# A nanobody interface on a Bacillus M23 peptidase

The surface this nanobody covers on peptidase M23 from Bacillus is built from strands, neighbouring loops and the edge of a helix. It mixes hydrophobic side chains with charged ones and accessible backbone. All structures and outcomes here come from a model, and although plausible, they have not been tested by experiment.

Target: MIHTIRSLILLAYCALVINIQFNLEADKTTNRQIKNAADIAVHDASIALNRSELADGKVVFDPKKAEEYFNSSLSKNLNLKGSSSNFQPVKSSFYKTAVKLEKLVFIDDNTVGISFPFVYKDPDFHIREELHGPSVLAVITTDSPRYFAGDSTKITRAAVYEYKK

Starting nanobody: QVQLQESGGGLVQAGGSLRLSCAASGNLSDFSSVGWYRQAPGKEREFVAGILETDIYYADSVKGRFTISRDNAKNTVYLQMNSLKPEDTAVYYCAAKRRSESGLYWGQGTQVTVSS

Co-folded model of the target and the binder:
């Protein structure tokens, strides 16, 4: 009787510890993956320059192409579908809920009110980035997956790519 | 196409206040950045205040005295200028950039003159 109760308590404890370990690893993986994917996506978006402005010596992004390149890059790297600010995971994706693009900002030679170096601030997402040139900034949020128990952790990452001549 | 129209300029004594308005013909919520520049006679155009998405930026010379705001319902950007100094005398220009476009839009300018 007493050995049976001790074994059940130990089994419940082990199951709890294993579940906590999975949740921590999911959080770490989510943090790393969305940061890496966002970094690649802002870099890919930065390729989309307005060639007419560049001929005049100004680095100015083409917003439609840059957003298209961003969306394609992010969707490929995180196994998502969709073309807007709310990307849905495909069945093979690590993610279980939408990956949300909270912010996609193009800062360039036609942006009103800046001169480089420039400190970009966003209090809502706690962003403070010193920019020395035209840049693409993105903020991405998703829930870390939970496969057994526990509340999902909402993970938000910012990515910035500064265009260099 | 977007047209920007400034208003509210004029003559004011040092220490006084003025409020500039910039009315946009389009939907102001479509702009990634909006703001104000000024150009004094014989000087280059300089930045005064701007809003990049939701964040506000000021030139050091106007911090604490000027306040920029926007009203998306009225498609208008405001510049409240307090504690005006003679060195604030300039033509004030509204500028805006749409998220969907590479180009920059300018207003025609409004004169602000601060007498001592």
């Amino acid at each position: 009787m007493i050995h049976t109760i001790r074994s059940l308590i130990l089994l419940a404890y082990c199951a709890l510890v294993i579940n906590i370990q999975f949740n921590l690893e999911a959080d770490k993986t989510t943090n790393r993956q969305i940061k890496n994917a966002a970094d690649i996506a802002v870099h890919d978006a930065s390729i989309a320059l307005n060639r007419s402005e560049l001929a005049d010596g100004k680095v100015v992004f083409d917003p439609k192409k840059a957003e298209e390149y961003f969306n394609s890059s992010l969707s490929k790297n995180l196994n998502l579908k969709g073309s807007s600010s709310n990307f849905q995971p495909v069945k093979s994706s690590f993610y279980k809920t939408a990956v949300k693009l909270e912010k996609l900002v193009f800062i360039d030679d036609n942006t009103v009110g800046i001169s480089f170096p420039f400190v970009y601030k966003d209090p809502d997402f706690h962003i403070r980035e010193e920019l020395h040139g035209p840049s693409v900034l993105a903020v991405i949020t998703t829930d870390s997956p939970r496969y057994f128990a526990g509340d999902s952790t909402k993970i938000t990452r910012a990515a910035v790519y500064e265009y260099k001549k | 196409q977007v047209q920007l129209q400034e208003s509210g300029g004029g003559l004011v004594q040092a220490g006084g206040s003025l409020r500039l308005s910039c009315a946009a013909s389009g939907n102001l919520s479509d702009f990634s950045s909006v703001g104000w520049y000024r150009q004094a006679p014989g000087k280059e155009r300089e930045f005064v205040a701007g809003i990049l998405e939701t964040d506000i930026y000021y030139a050091d010379s106007v911090k604490g005295r000027f306040t920029i705001s926007r009203d998306n319902a009225k498609n208008t950007v405001y510049l409240q200028m307090n504690s005006l100094k003679p060195e604030d005398t300039a033509v004030y220009y509204c500028a805006a950039k749409r998220r969907s476009e590479s180009g920059l839009y300018w207003g025609q300018g409004t004169q602000v003159t601060v007498s001592s």

Residues are numbered sequentially along each chain, without an antibody numbering scheme. At the start, the binder's CDR1 and framework meet target V112 and G113, CDR2 lies against the strands bearing I107, F118 and Y120, and CDR3 reaches N50, F61, D108 and N110. Edits are always in the binder, and each variant is compared with the incumbent, the best design so far.

## The strand edge and the V112 loop

The first variant is T54V+D55N, in CDR2. T54 only grazes target K103, while D55 sits near the like charge of target D122. Predicted binding is stronger, and the variant becomes the incumbent. N55 packs on target K121 and hydrogen-bonds to its backbone, while V54 brushes D122. Trading a repulsion for a hydrogen bond may help, but the two edits share the credit.

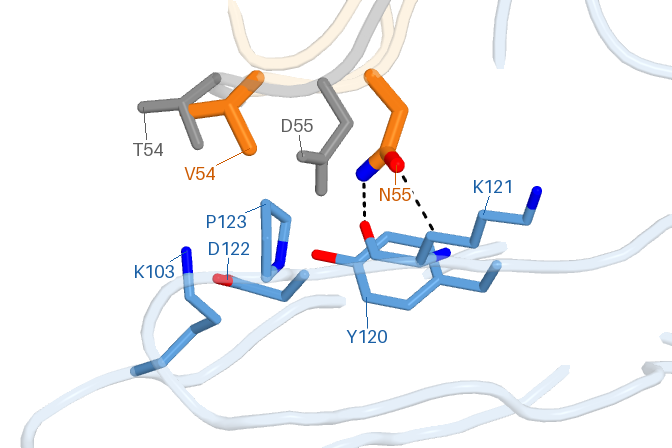
T54V+D55N near target K121 and D122, with old side chains in gray, new ones in orange and target residues in blue. Dashes in these pictures mark polar contacts in a single prediction; some don't hold up in repeat predictions, and the text doesn't count them.

G35K+A95T alters a CDR1 glycine that skims target V112 and a CDR3 alanine that packs on it. The variant scores far below the incumbent. K35 bonds to the backbone of target N110 and V112, but T95 has no steady partner, and binder S33 and Y37 lose their hydrogen bonds to this loop. The added bulk probably displaces it.

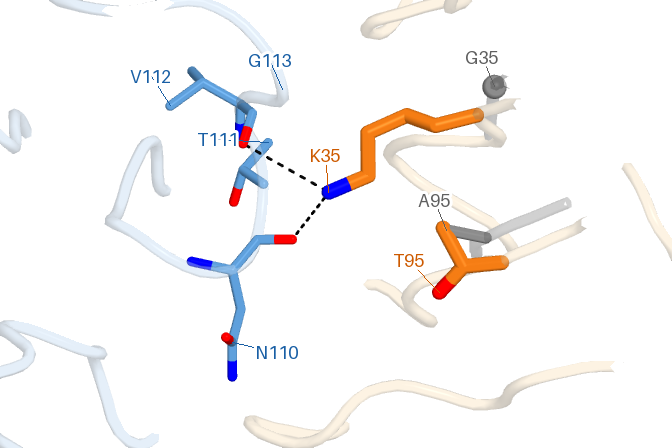
G35K+A95T beside target N110 to G113.

N55E replaces the amide bonded to the backbone of target K121. Predicted binding is essentially unchanged, so N55 stays. E55 loses the bond but packs on K121 and P123. Evidently a negative charge is tolerable here, perhaps because glutamate reaches farther than aspartate.

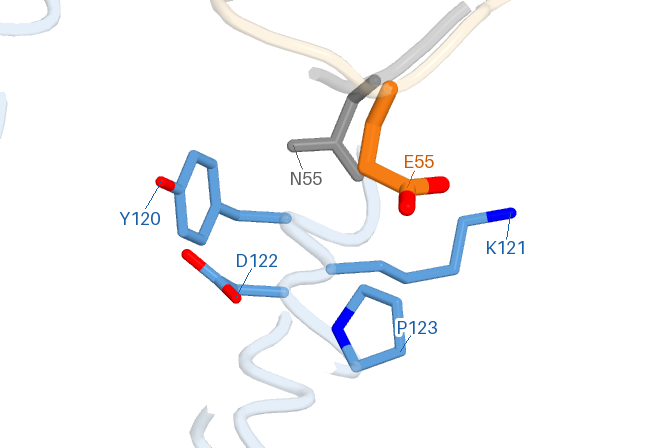
N55E beside target K121 and P123.

V34L enlarges a CDR1 residue at the fringe of target V112. The variant scores level with the incumbent and is not kept. Leucine makes equally little contact, which fits the neutral result.

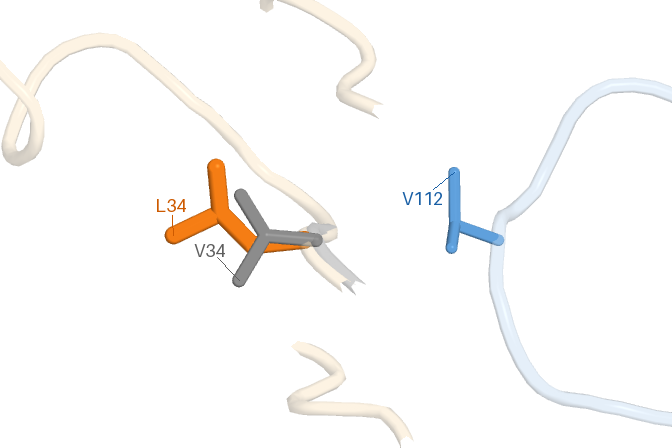
V34L near target V112.

S33W+E101F changes a CDR1 serine that packs on target V112 and bonds to its backbone, along with a CDR3 glutamate that grazes P63. Predicted binding is much weaker. W33 spreads over target T111, V112 and I114, but the serine's bond is gone, as is that from binder Y37 to G113. F101 stays peripheral. Broader packing apparently cannot replace a close fit to the loop.

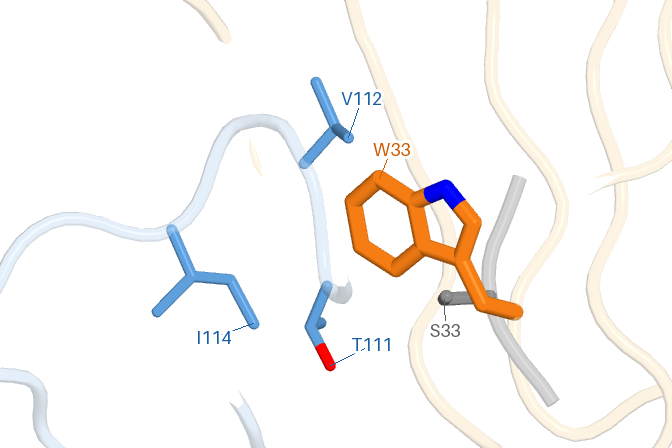
S33W against target T111, V112 and I114.

## The V105 strand and the CDR3 contacts

E53W replaces a CDR2 glutamate resting on target V105. This variant scores above the incumbent and succeeds it. W53 also packs on V105, where a ring may suit the hydrophobic surface. Binder Y57 shifts as well, leaving target I114 and V119 to pack on G113 and bond to the backbone of V112, so the benefit could be indirect.

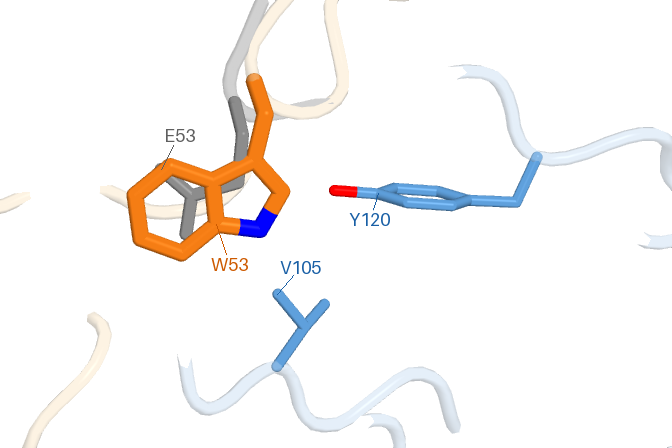
E53W near target V105 and Y120.

V34Q+K97F alters the valine bordering target V112 and a CDR3 lysine that forms a salt bridge with D108 and packs on N110. The variant falls far below the incumbent. The model cannot place it reliably, so its contacts are unknown. Phenylalanine cannot form the salt bridge, though a polar residue at 34 might also disturb the nanobody's core.

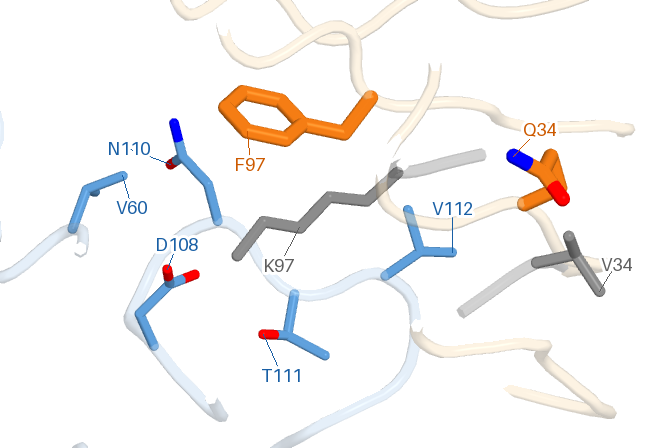
V34Q+K97F with target D108, N110 and V112.

R99Y changes a CDR3 arginine with only glancing contact to target P63. Predicted binding weakens. Y99 is just as marginal, and the contacts offer no explanation.

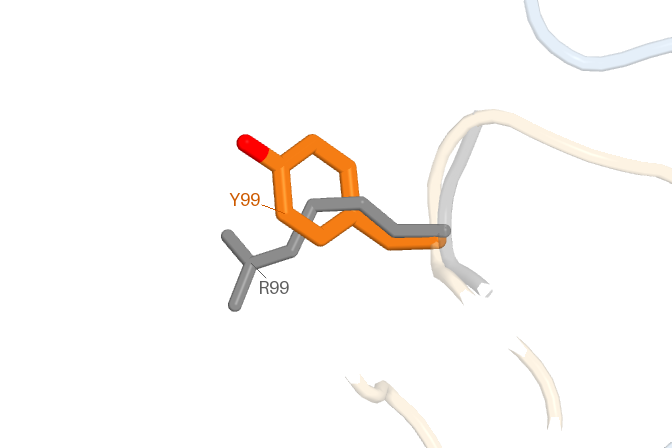
R99Y, with no target residue near enough to be drawn.

S102G removes a CDR3 side chain that packs on target N50 and hydrogen-bonds to both N50 and the backbone of F61. The variant scores far below the incumbent. G102 retains only the bond from its own backbone to target N110. This lone edit suggests that the small hydroxyl is an anchor, although glycine may also loosen the loop.

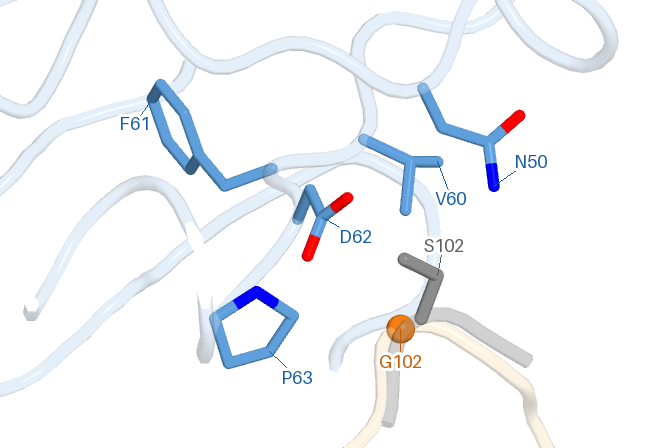
S102G beside target N50 and F61.

Y57D+L104P replaces the CDR2 tyrosine that bonds to target V112 and packs on G113 and F118, plus a CDR3 leucine lying on N110. Predicted binding is far weaker. D57 hardly reaches the target, while P104 packs on N110 and V112. The salt bridge from binder K97 and the bond from S102 to N50 both disappear. Loss of the ring and a proline constraint on CDR3 are each plausible causes.

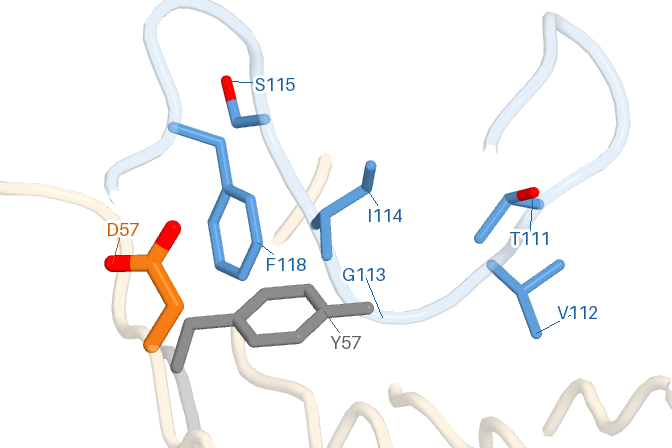
Y57D near target G113, S115 and F118.

A95W+S102L enlarges an alanine now just skirting target V112 and the serine bonded to N50 and F61. The variant lands far below the incumbent, with no dependable docking position. Leucine lacks the hydroxyl, and tryptophan may be too large for position 95.

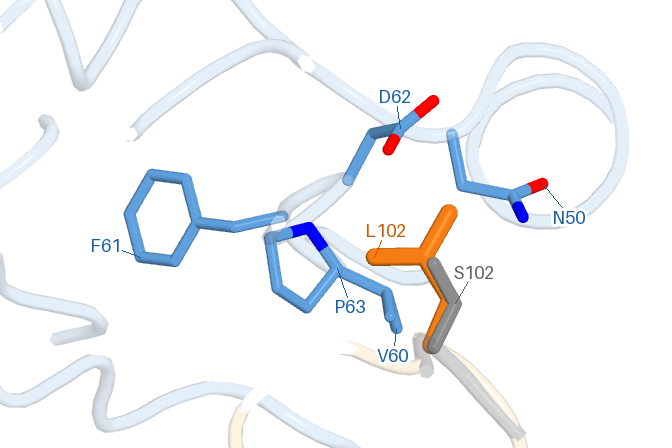
S102L near target N50 and F61, with the variant laid onto the earlier design's pose.

## CDR2 and the surrounding positions

W53L+V54N changes the ring on target V105 and a valine that brushes K121 to P123. Predicted binding is weaker. L53 packs on V105 and Y120, but N54 finds no stable contact, and binder Y57 loses its hold on V112 and G113. A shift of CDR2 may outweigh the leucine's packing.

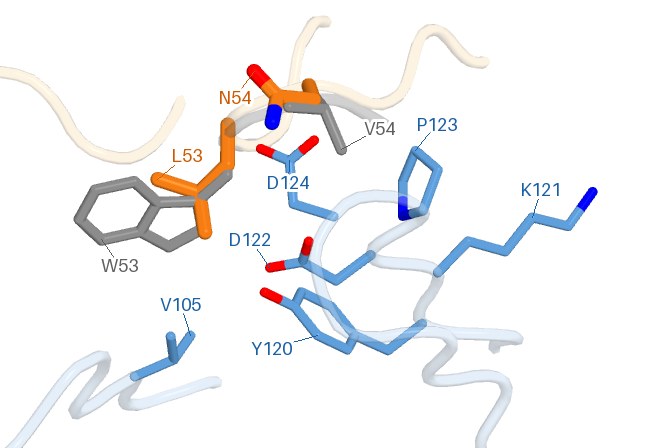
W53L+V54N near target V105, Y120 and D122.

W53E+G103D restores glutamate in place of the tryptophan on target V105 and replaces a CDR3 glycine that skims N110. The variant scores above the incumbent and is carried forward. E53 still packs on V105, while D103 has no lasting target contact. Only G103D separates this sequence from the earlier T54V+D55N incumbent, which points to the aspartate as the useful edit. The contacts do not show why, but it may steady CDR3.

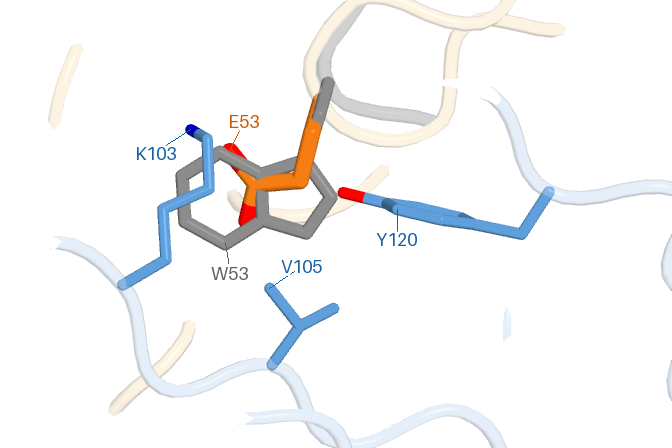
W53E near target K103, V105 and Y120.

G35I+L52V enlarges the glycine beside target V112 and shortens a CDR2 leucine packed among I107, T111, F118 and Y120. Predicted binding is much weaker. V52 keeps only F118, and I35 grazes T111 and G113. Binder S33 and Y37 both slip off V112. The likely causes are an underfilled hydrophobic patch and, as with G35K, a crowded loop.

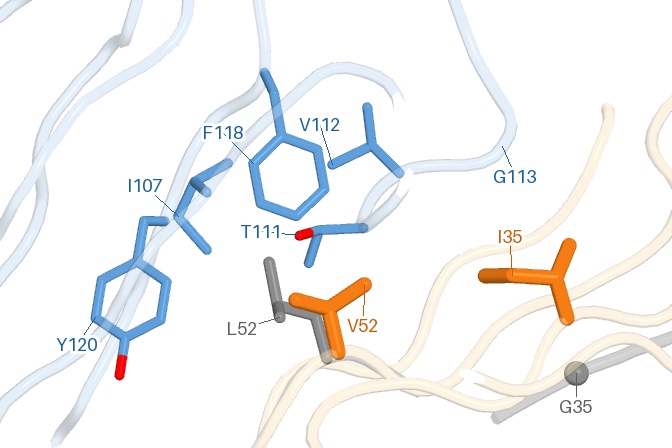
G35I+L52V with target I107, V112, F118 and Y120.

V34I+E53Y edits the valine at the edge of target V112 and the glutamate on V105. The variant scores below the incumbent. Y53 keeps V105 and adds a bond to the backbone of target F106, while I34 remains marginal and binder F47 loses its packing on V112. A new hydrogen bond is no guarantee of improvement, and neither edit can be singled out.

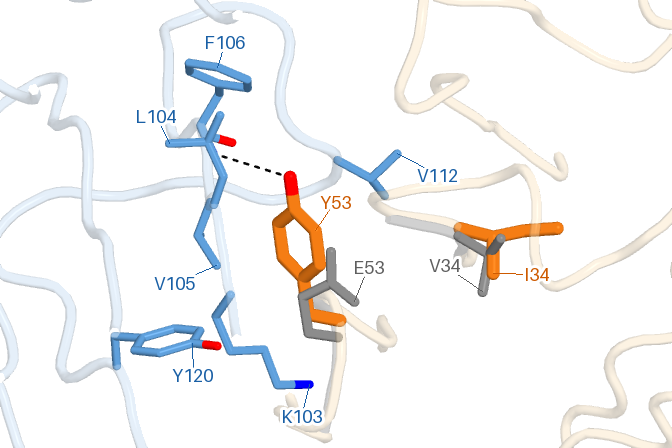
V34I+E53Y near target V105, F106 and V112.

V54L+I56T changes a valine now packed on target D122 and a CDR2 isoleucine with no steady target partner. Predicted binding weakens. Neither new residue holds a contact. Valine's compact shape may fit better, or I56 may support the loop.

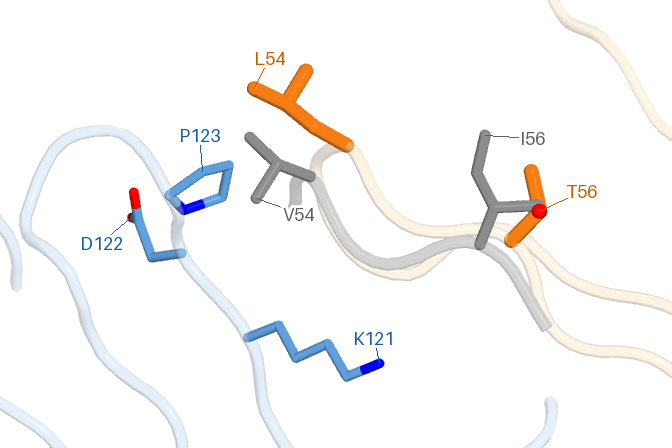
V54L+I56T near target K121 to P123.

S33N+R99Y replaces the serine bonded to target V112 and the arginine that grazes P63 and F106. This variant scores below the incumbent. N33 preserves the bond and also packs on T111, while Y99 stays peripheral. Binder E53 gains a salt bridge to K103, but K97 leaves N110 and S102 loses its bond to F61. R99Y was unfavorable alone, so N33 need not be at fault.

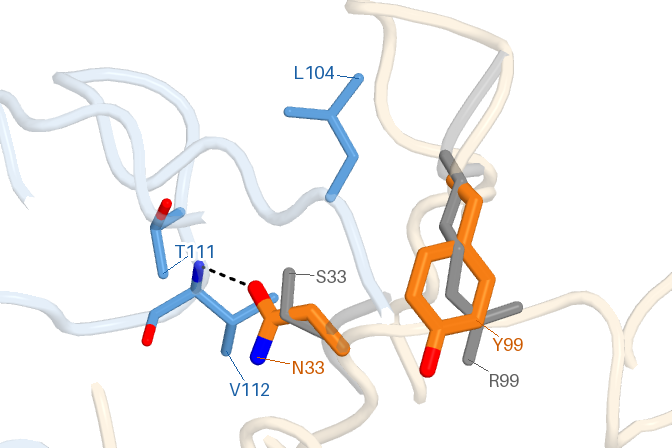
S33N+R99Y near target T111 and V112.

V54E+S100T changes the valine on target D122 and a CDR3 serine brushing P63 and K64. Predicted binding is weaker. T100 remains on the margin, while E54 sits near target D124, where repulsion is a likely cost.

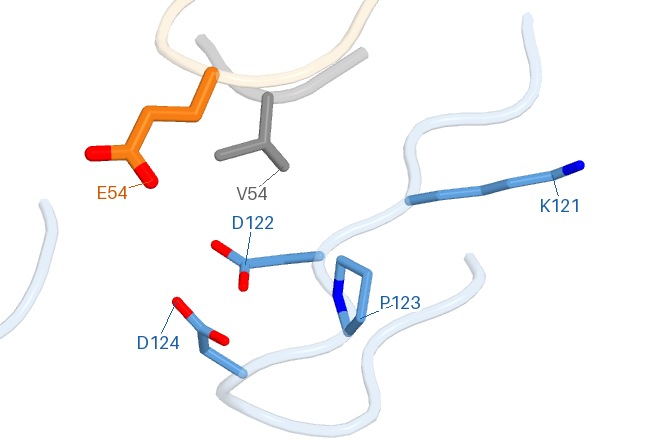
V54E near target D122 and D124.

## The resulting interface

The best design carries T54V+D55N+G103D, with position 53 back at its original glutamate. It scores far above the start, and its interface is modelled with confidence.

Final nanobody: QVQLQESGGGLVQAGGSLRLSCAASGNLSDFSSVGWYRQAPGKEREFVAGILEVNIYYADSVKGRFTISRDNAKNTVYLQMNSLKPEDTAVYYCAAKRRSESDLYWGQGTQVTVSS

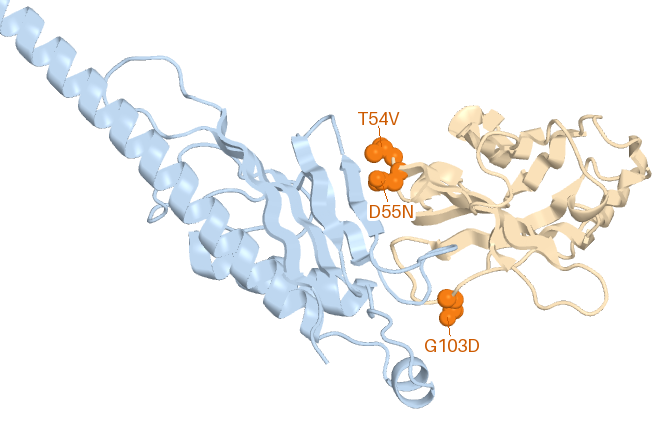
The whole final complex, with the target in pale blue, the binder in pale orange and side chains that differ from the start as orange spheres.

The predictions favor a binder that holds the target's V112–G113 loop closely, through packing and backbone hydrogen bonds. Binder S33, Y37, F47 and Y57 provide these, with small residues at 35 and 95 apparently leaving room. L52 fills the largely hydrophobic patch around target I107, F118 and Y120. In CDR3, the model favors a positive charge at 97 opposite D108 and a small hydroxyl at 102 for N50 and F61, the contact most directly supported by a single edit.

Along the strand edge, compact V54 pairs well with N55, and glutamate does about as well at 55. Position 53 accepts glutamate or tryptophan over target V105. R99 and D103 are favored despite making little or no contact.

The predictions argue against bulk around V112, smaller side chains at 52 or 57, loss of the polar CDR3 anchors, and an acid at 54 near target D124. Most of these warnings come from paired edits, so they are less certain than the case for keeping S102.